# Reading a nanobody interface on an EthD domain, mutation by mutation

The surface this nanobody covers is a patch of helices and loops on an EthD domain-containing protein from Xylariales fungi. It mixes acidic and basic side chains with valines, a tyrosine and a tryptophan.

Target sequence: MAAKNILKVEAFHYKLDSVSDEAFEKYVHQVLTPKWVALVKRHNVLRYTSTITPSTFSKEFGPVLEQTRPGWQMNEAHLTITYYVRNIDEMKAIVADPEYESRGRDTEVGWIDTSKGQVKIGWETTYLEDGKVINTVVDE

Starting nanobody (VHH): EVQLVESGGGLVQPGRSLTLSCAASGFTISTFELGWYRQAPGKQRELVAAILDEFLIYADSVKGRFTISRDNAKNSIYLQMNSLRPEDTALYYCAAFGGGRDDNYWGQGTQVTVSS

Co-folded model of the target and the binder:
Amino acid sequence: MAAKNILKVEAFHYKLDSVSDEAFEKYVHQVLTPKWVALVKRHNVLRYTSTITPSTFSKEFGPVLEQTRPGWQMNEAHLTITYYVRNIDEMKAIVADPEYESRGRDTEVGWIDTSKGQVKIGWETTYLEDGKVINTVVDE
Amino acid sequence: EVQLVESGGGLVQPGRSLTLSCAASGFTISTFELGWYRQAPGKQRELVAAILDEFLIYADSVKGRFTISRDNAKNSIYLQMNSLRPEDTALYYCAAFGGGRDDNYWGQGTQVTVSS
Repeated sequence: MAAKNILKVEAFHYKLDSVSDEAFEKYVHQVLTPKWVALVKRHNVLRYTSTITPSTFSKEFGPVLEQTRPGWQMNEAHLTITYYVRNIDEMKAIVADPEYESRGRDTEVGWIDTSKGQVKIGWETTYLEDGKVINTVVDE
Repeated sequence: EVQLVESGGGLVQPGRSLTLSCAASGFTISTFELGWYRQAPGKQRELVAAILDEFLIYADSVKGRFTISRDNAKNSIYLQMNSLRPEDTALYYCAAFGGGRDDNYWGQGTQVTVSS
């Protein structure tokens, strides 16, 4: 069976105001990710990524968005961690891991505003990859 | 036994200086990511200053006033705090995060109170 979709889990995080964008990027790459990736790898996650969102994209695209889709908002999360898994039980296993605190939440202290955050979960289907249309047809 | 022990806190008047020290035992700090953090009542613990690899990182509110340093020979971490303000009042913690899964160490904290 060709994989038409995959379960995508996005966790949205906000940095503390005291942390600059530059310092936050270094933290994500040098502290958070090395600790977390070992746990993620142990649970056979298919793909794990971080998206760091500087304010420059809001400045560049925000006016375009307001003009074309009035009332729409740019998402303000500074870090999005994305997991690609087969089902929810794989995410539950990560949260239940005995090292969840020491490799995850403990590393966030002082950098992440732990009073904020959102999680979004959904099925992802890829229709264009490396210039090739897949899982659909082109209506020319 | 692994320990981080802070010292040097106290009550000081605004505009004065303090030096915080953090003595590490049971491990060597030379390969660790090092930092000072603080927590005021009712607030989350926040970064004050860090040594990440070769970068010195400071919270915006303390930049230019505070200096983090380390002395590997003494296995110690320092925070020089100049031009202290009432908003610097907090419990100050040192921390060391190593490369291993169980190498996240925190001190017990030292109180700094800035009041006239």

Every structure and every change in binding here comes from prediction, with nothing measured. Each mutant is built on the running best and compared with it. Residues are numbered sequentially along each chain, not by an antibody scheme, and CDR1 to CDR3 are the nanobody's variable loops.

## Asp53Ala

What happens when an aspartate in the binder's CDR2 shrinks to alanine?

Result: The mutant scores far above the start and becomes the running best. The starting design cannot be placed reliably on the target, whereas this one settles with Ala53 just grazing target Gln30. So light a contact suggests that the benefit comes from removing the aspartate, whose charge may be costly to shield from water.

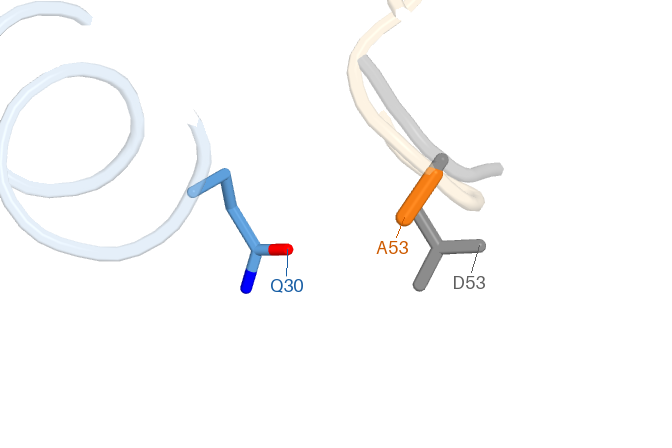
Asp53Ala beside target Gln30, with the old side chain in gray, the new one in orange and the target in blue. Dashes in these pictures mark polar contacts in a single prediction; the discussion ignores those that don't recur across predictions.

## Glu33Ala

How does alanine fare in place of a CDR1 glutamate?

Result: It scores below the running best, so Glu33 stays. The glutamate rests against target Val31, which alanine hardly reaches. Lost packing may contribute, since glutamate has a short hydrocarbon stem beneath its charge.

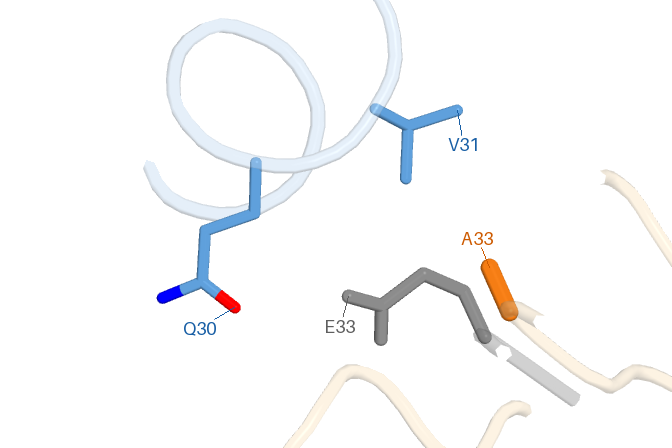
Glu33Ala with target Gln30 and Val31.

## Glu33Asp + Gly98Ser

What about a shorter acid in CDR1, together with a serine in CDR3?

Result: A far weaker binder is expected, and neither mutation is kept. Beforehand, binder Glu33 touches target Val31 and the Gly98 backbone hydrogen-bonds to target Lys35. Afterward there is no dependable model of the complex, so the damage cannot be traced to either change.

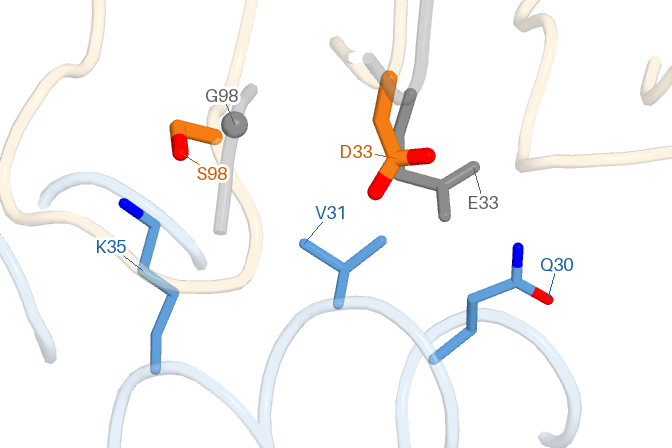
Glu33Asp + Gly98Ser with target Gln30, Val31 and Lys35.

## Ala59Leu

What does a larger hydrophobic side chain do at binder position 59?

Result: This mutant scores far below the running best and is dropped. Ala59, in CDR2, lies against Ser18 in a target loop, and with leucine the nanobody has no clear docking position. There is probably too little room for the branched side chain.

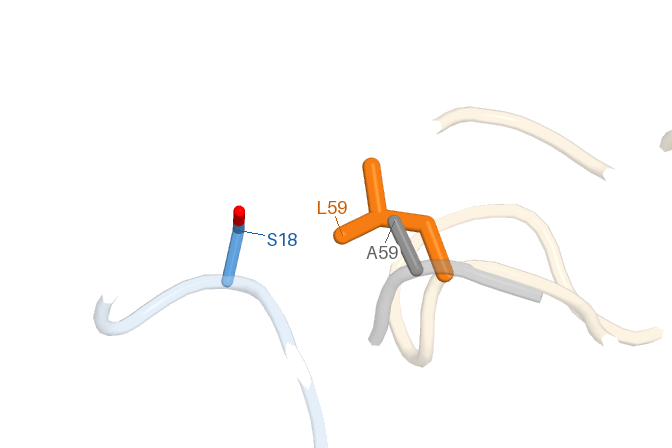
Ala59Leu next to target Ser18.

## Leu52Tyr + Arg101Tyr

How does the binder respond to one new tyrosine in CDR2 and another in CDR3?

Result: It is expected to be a much weaker binder, and both are discarded. Leu52 nestles among target Lys26, Tyr27, Val31 and Trp111, while Arg101 forms a salt bridge with target Glu99. The mutant's placement is uncertain. Crowding at position 52 is plausible, but neither tyrosine is tested alone.

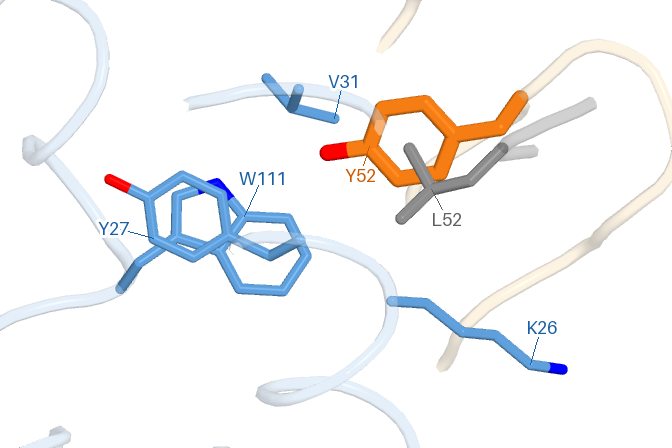
Leu52Tyr among target Lys26, Tyr27, Val31 and Trp111.

## Gly99Asp + Arg101Ala

What if CDR3 gains an aspartate and trades its arginine for alanine?

Result: The pair scores above the running best, and both mutations carry forward. Binder Arg101 pairs with target Glu99 but also sits near the positive target Arg103. Ala101 fits against both and makes a backbone hydrogen bond to target Ser102. Binder Asp99 adds a backbone hydrogen bond to Arg103, where glycine has no lasting contact, although binder Leu47 leaves target Val19.

Relief of charge repulsion may outweigh the lost salt bridge, but the credit belongs to the pair.

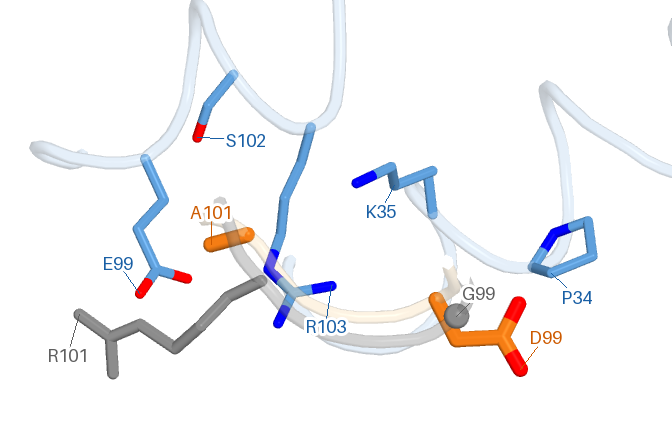
Gly99Asp + Arg101Ala with target Pro34, Lys35, Glu99, Ser102 and Arg103.

## Asp99Ser

What follows when that new aspartate becomes serine?

Result: The two designs score about level, and Asp99 stays. Serine only brushes target Lys35 and Arg103, without the backbone hydrogen bond, and binder Ile57 loses contact with target Trp111. Apparently neither that bond nor the negative charge at position 99 is essential.

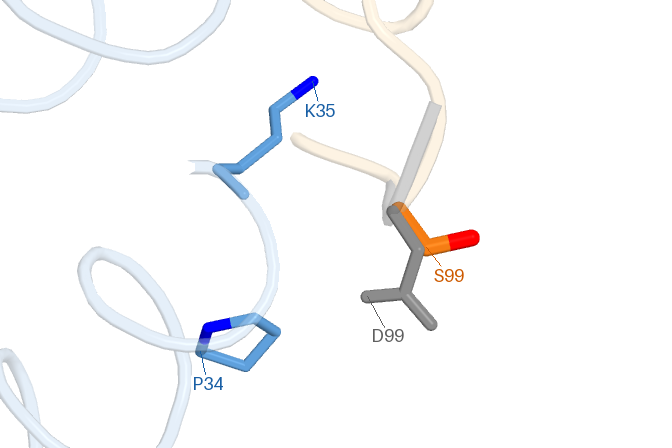
Asp99Ser with target Pro34 and Lys35.

## Gly100Asn

How does asparagine compare with glycine at the next CDR3 position?

Result: Predicted binding is essentially unchanged, so Gly100 remains. Both residues hydrogen-bond to target Lys35 through the backbone, which may explain why the side chain matters little. New contacts from binder Glu46 to target Ser18 and binder Leu47 to target Val19 bring no net gain.

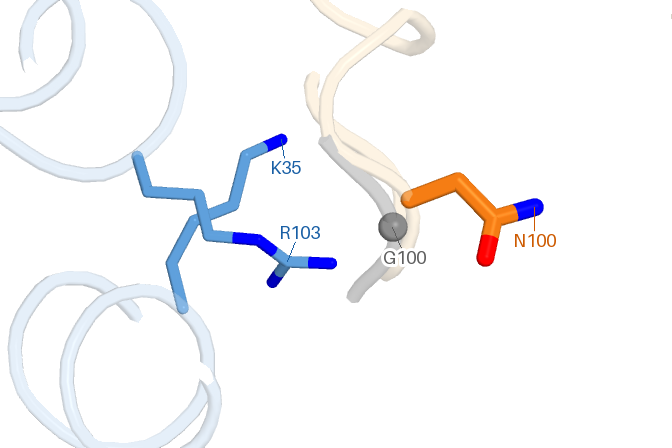
Gly100Asn with target Lys35 and Arg103.

## Ala101Tyr + Asn104Ala

What comes of enlarging one CDR3 side chain while trimming another?

Result: The mutant scores far below the running best and is set aside. Binder Ala101 sits against target Glu99 and Arg103, and binder Asn104 hydrogen-bonds to target Lys35 and the backbone of target Ser102. With both replaced, no trustworthy arrangement emerges. Tyrosine's bulk, the missing amide or both could be responsible.

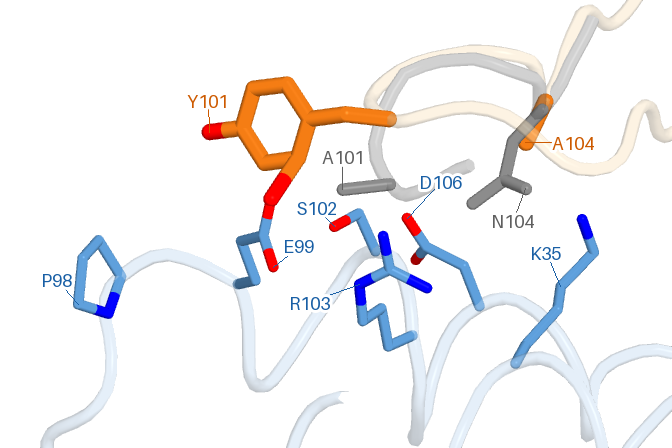
Ala101Tyr + Asn104Ala with target Lys35, Pro98, Glu99, Ser102, Arg103 and Asp106.

## Gly98Ala

What is the effect of adding one methyl group at binder position 98?

Result: A weaker binder is expected, and glycine is retained. The backbone hydrogen bond to target Lys35 survives, and binder Leu47 and Ala59 even gain contacts with target Val19 and Ser18. The contacts do not explain the drop. The loop may prefer a backbone shape that glycine adopts more easily, which would also fit the earlier mutant containing Ser98.

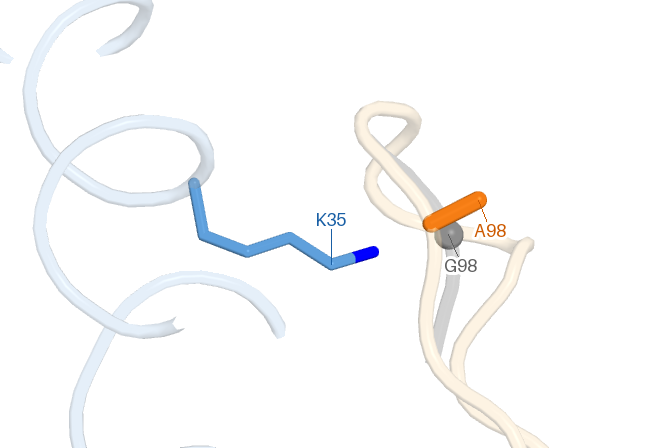
Gly98Ala beside target Lys35.

## Phe55Asp

What happens when an aromatic ring in CDR2 gives way to an acid?

Result: The mutant is expected to be a stronger binder and takes over as the running best. Phe55 simply leans on target Lys26. Asp55 keeps that contact, adds a salt bridge to the lysine and hydrogen-bonds to target Gln30, probably a better match for this polar stretch of helix.

The wider interface shifts too. Binder Leu47, Ala59 and Phe97 pick up target Val19, Ser18 and Thr107, respectively. Binder Glu33 lets go of target Val31, so that contact seems dispensable here, and binder Leu52 parts from target Tyr27 and Trp111.

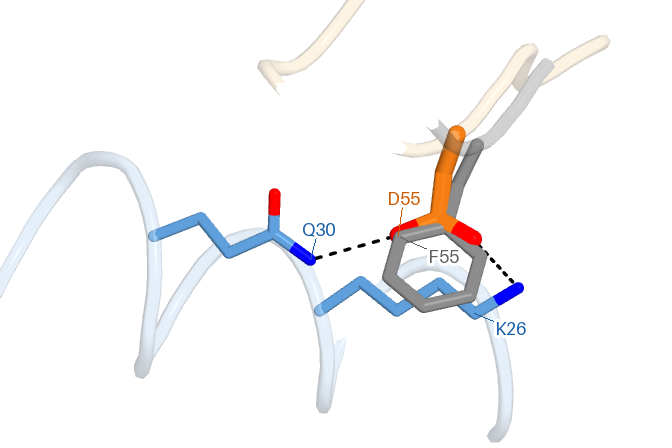
Phe55Asp with target Lys26 and Gln30.

## Gly100Asp

How does an aspartate do at binder position 100?

Result: It scores on a par with the running best and is not adopted. The backbone still bonds to target Lys35, with no salt bridge appearing. Binder Ala53 gains a backbone hydrogen bond to target Gln30, while binder Phe97 loses target Asp106 and Thr107, and binder Asn104 loses its bond to Asp106. These changes may roughly cancel.

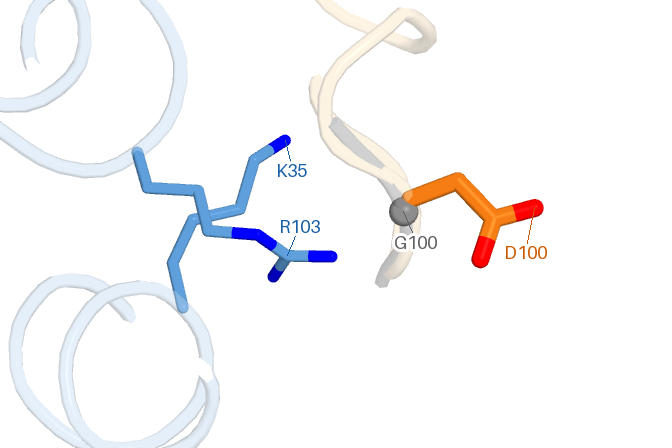
Gly100Asp with target Lys35 and Arg103.

## Asn104Asp

What if the amide at binder position 104 becomes an acid of similar shape?

Result: The prediction is a far weaker binder, so Asn104 stays. Asparagine hydrogen-bonds to target Lys35, Asp106 and the Ser102 backbone. Aspartate exchanges that network for a salt bridge with Lys35, and binder Phe97 comes away from target Asp106 and Thr107.

An amide both donates and accepts hydrogen bonds, whereas a carboxylate only accepts. This site probably needs the donor, and target Asp106 may also repel the new charge.

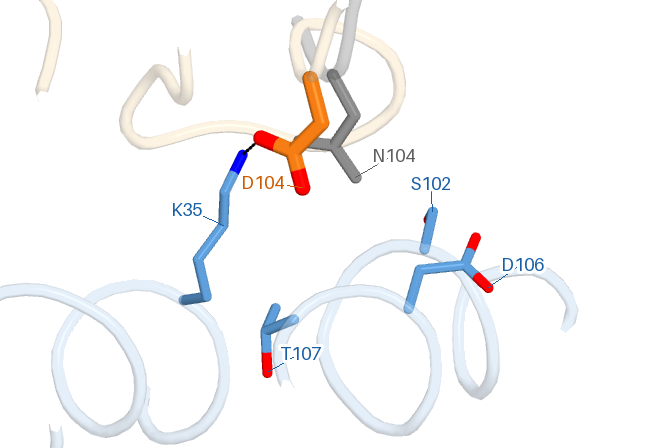
Asn104Asp with target Lys35, Ser102, Asp106 and Thr107.

## Leu52Thr + Asn104His

How do threonine in CDR2 and histidine in CDR3 perform together?

Result: They score below the running best, and neither carries forward. Thr52 hydrogen-bonds to target Gln30 but gives up leucine's packing against target Lys26 and Val31. His104 lies against target Lys35 and Ser102 and keeps the bond to the Ser102 backbone, but not those to Lys35 and Asp106.

Elsewhere, binder Glu33 gains a salt bridge to Lys35 and binder Glu46 a hydrogen bond to target Ser18. Binder Phe97 loses its packing and Gly100 its backbone bond. The new polar contacts seem not to repay the losses, though each mutation's share is unknown.

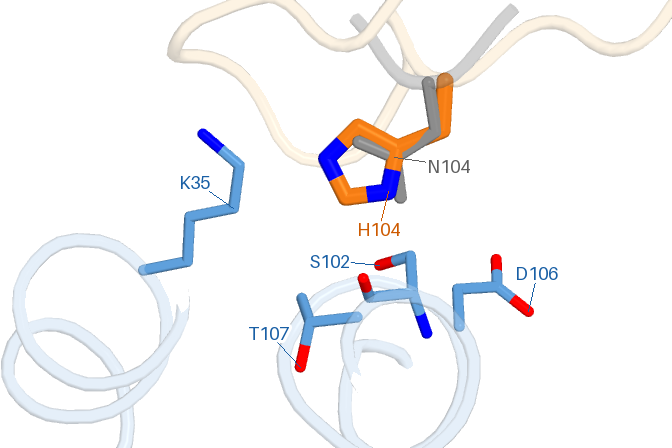
Asn104His with target Lys35, Ser102, Asp106 and Thr107.

## Asp55Asn

What does swapping acid for amide do at binder position 55?

Result: The mutant scores below the running best, leaving Asp55 in place. Asparagine still touches target Lys26 and hydrogen-bonds to it, but the salt bridge and the bond to target Gln30 disappear. Among other shifts, binder Leu52 regains target Trp111, while binder Phe97 and Asn104 lose target Asp106. Because the two side chains are so alike in shape, the charge is probably what matters.

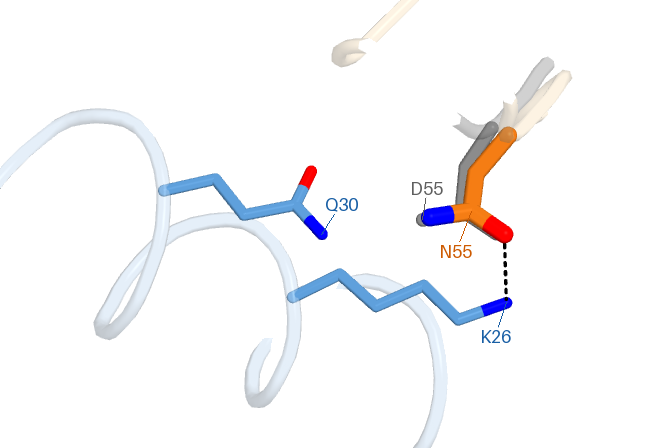
Asp55Asn with target Lys26 and Gln30.

## Asp53Ala + Phe55Asp + Gly99Asp + Arg101Ala

The best design overall carries these four mutations. It scores far above the start, and its interface is predicted with confidence.

Final sequence: EVQLVESGGGLVQPGRSLTLSCAASGFTISTFELGWYRQAPGKQRELVAAILAEDLIYADSVKGRFTISRDNAKNSIYLQMNSLRPEDTALYYCAAFGDGADDNYWGQGTQVTVSS

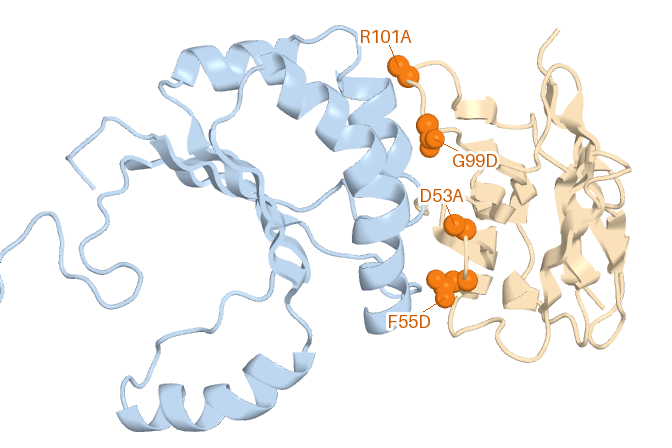
The whole final complex, with the target in pale blue, the binder in pale orange and the side chains that differ from the start as orange spheres.

## What this target wants from a binder

In CDR2, the predictions favor an acid at position 55, facing target Lys26 and Gln30, and alanine at 53 and 59. Leucine appears to suit position 52, against target Lys26 and Val31, though its replacements occur only in double mutants. In CDR1, glutamate is preferred to alanine at 33.

In CDR3, they favor glycine at 98 and asparagine at 104, both engaging target Lys35. A small residue seems to suit 101, beside target Glu99 and Arg103, again on the evidence of paired mutations. Positions 99 and 100 tolerate the small polar residues tried.

Unmutated residues complete the modelled interface. Binder Tyr37, Leu47, Ala50 and Ile57 gather around target Trp111, while binder Phe97 covers target Asp106 and Thr107. The framework's Gln44, Arg45 and Trp106 meet the target loop from Val109 to Thr114.

The predictions argue against aspartate at binder positions 53 and 104, extra bulk at 59 and 98, and, more tentatively, tyrosine at 52 or 101. They favor judging a salt bridge by its surroundings: the one to target Lys26 comes with an added hydrogen bond, while the one from position 104 to target Lys35 displaces a network of them.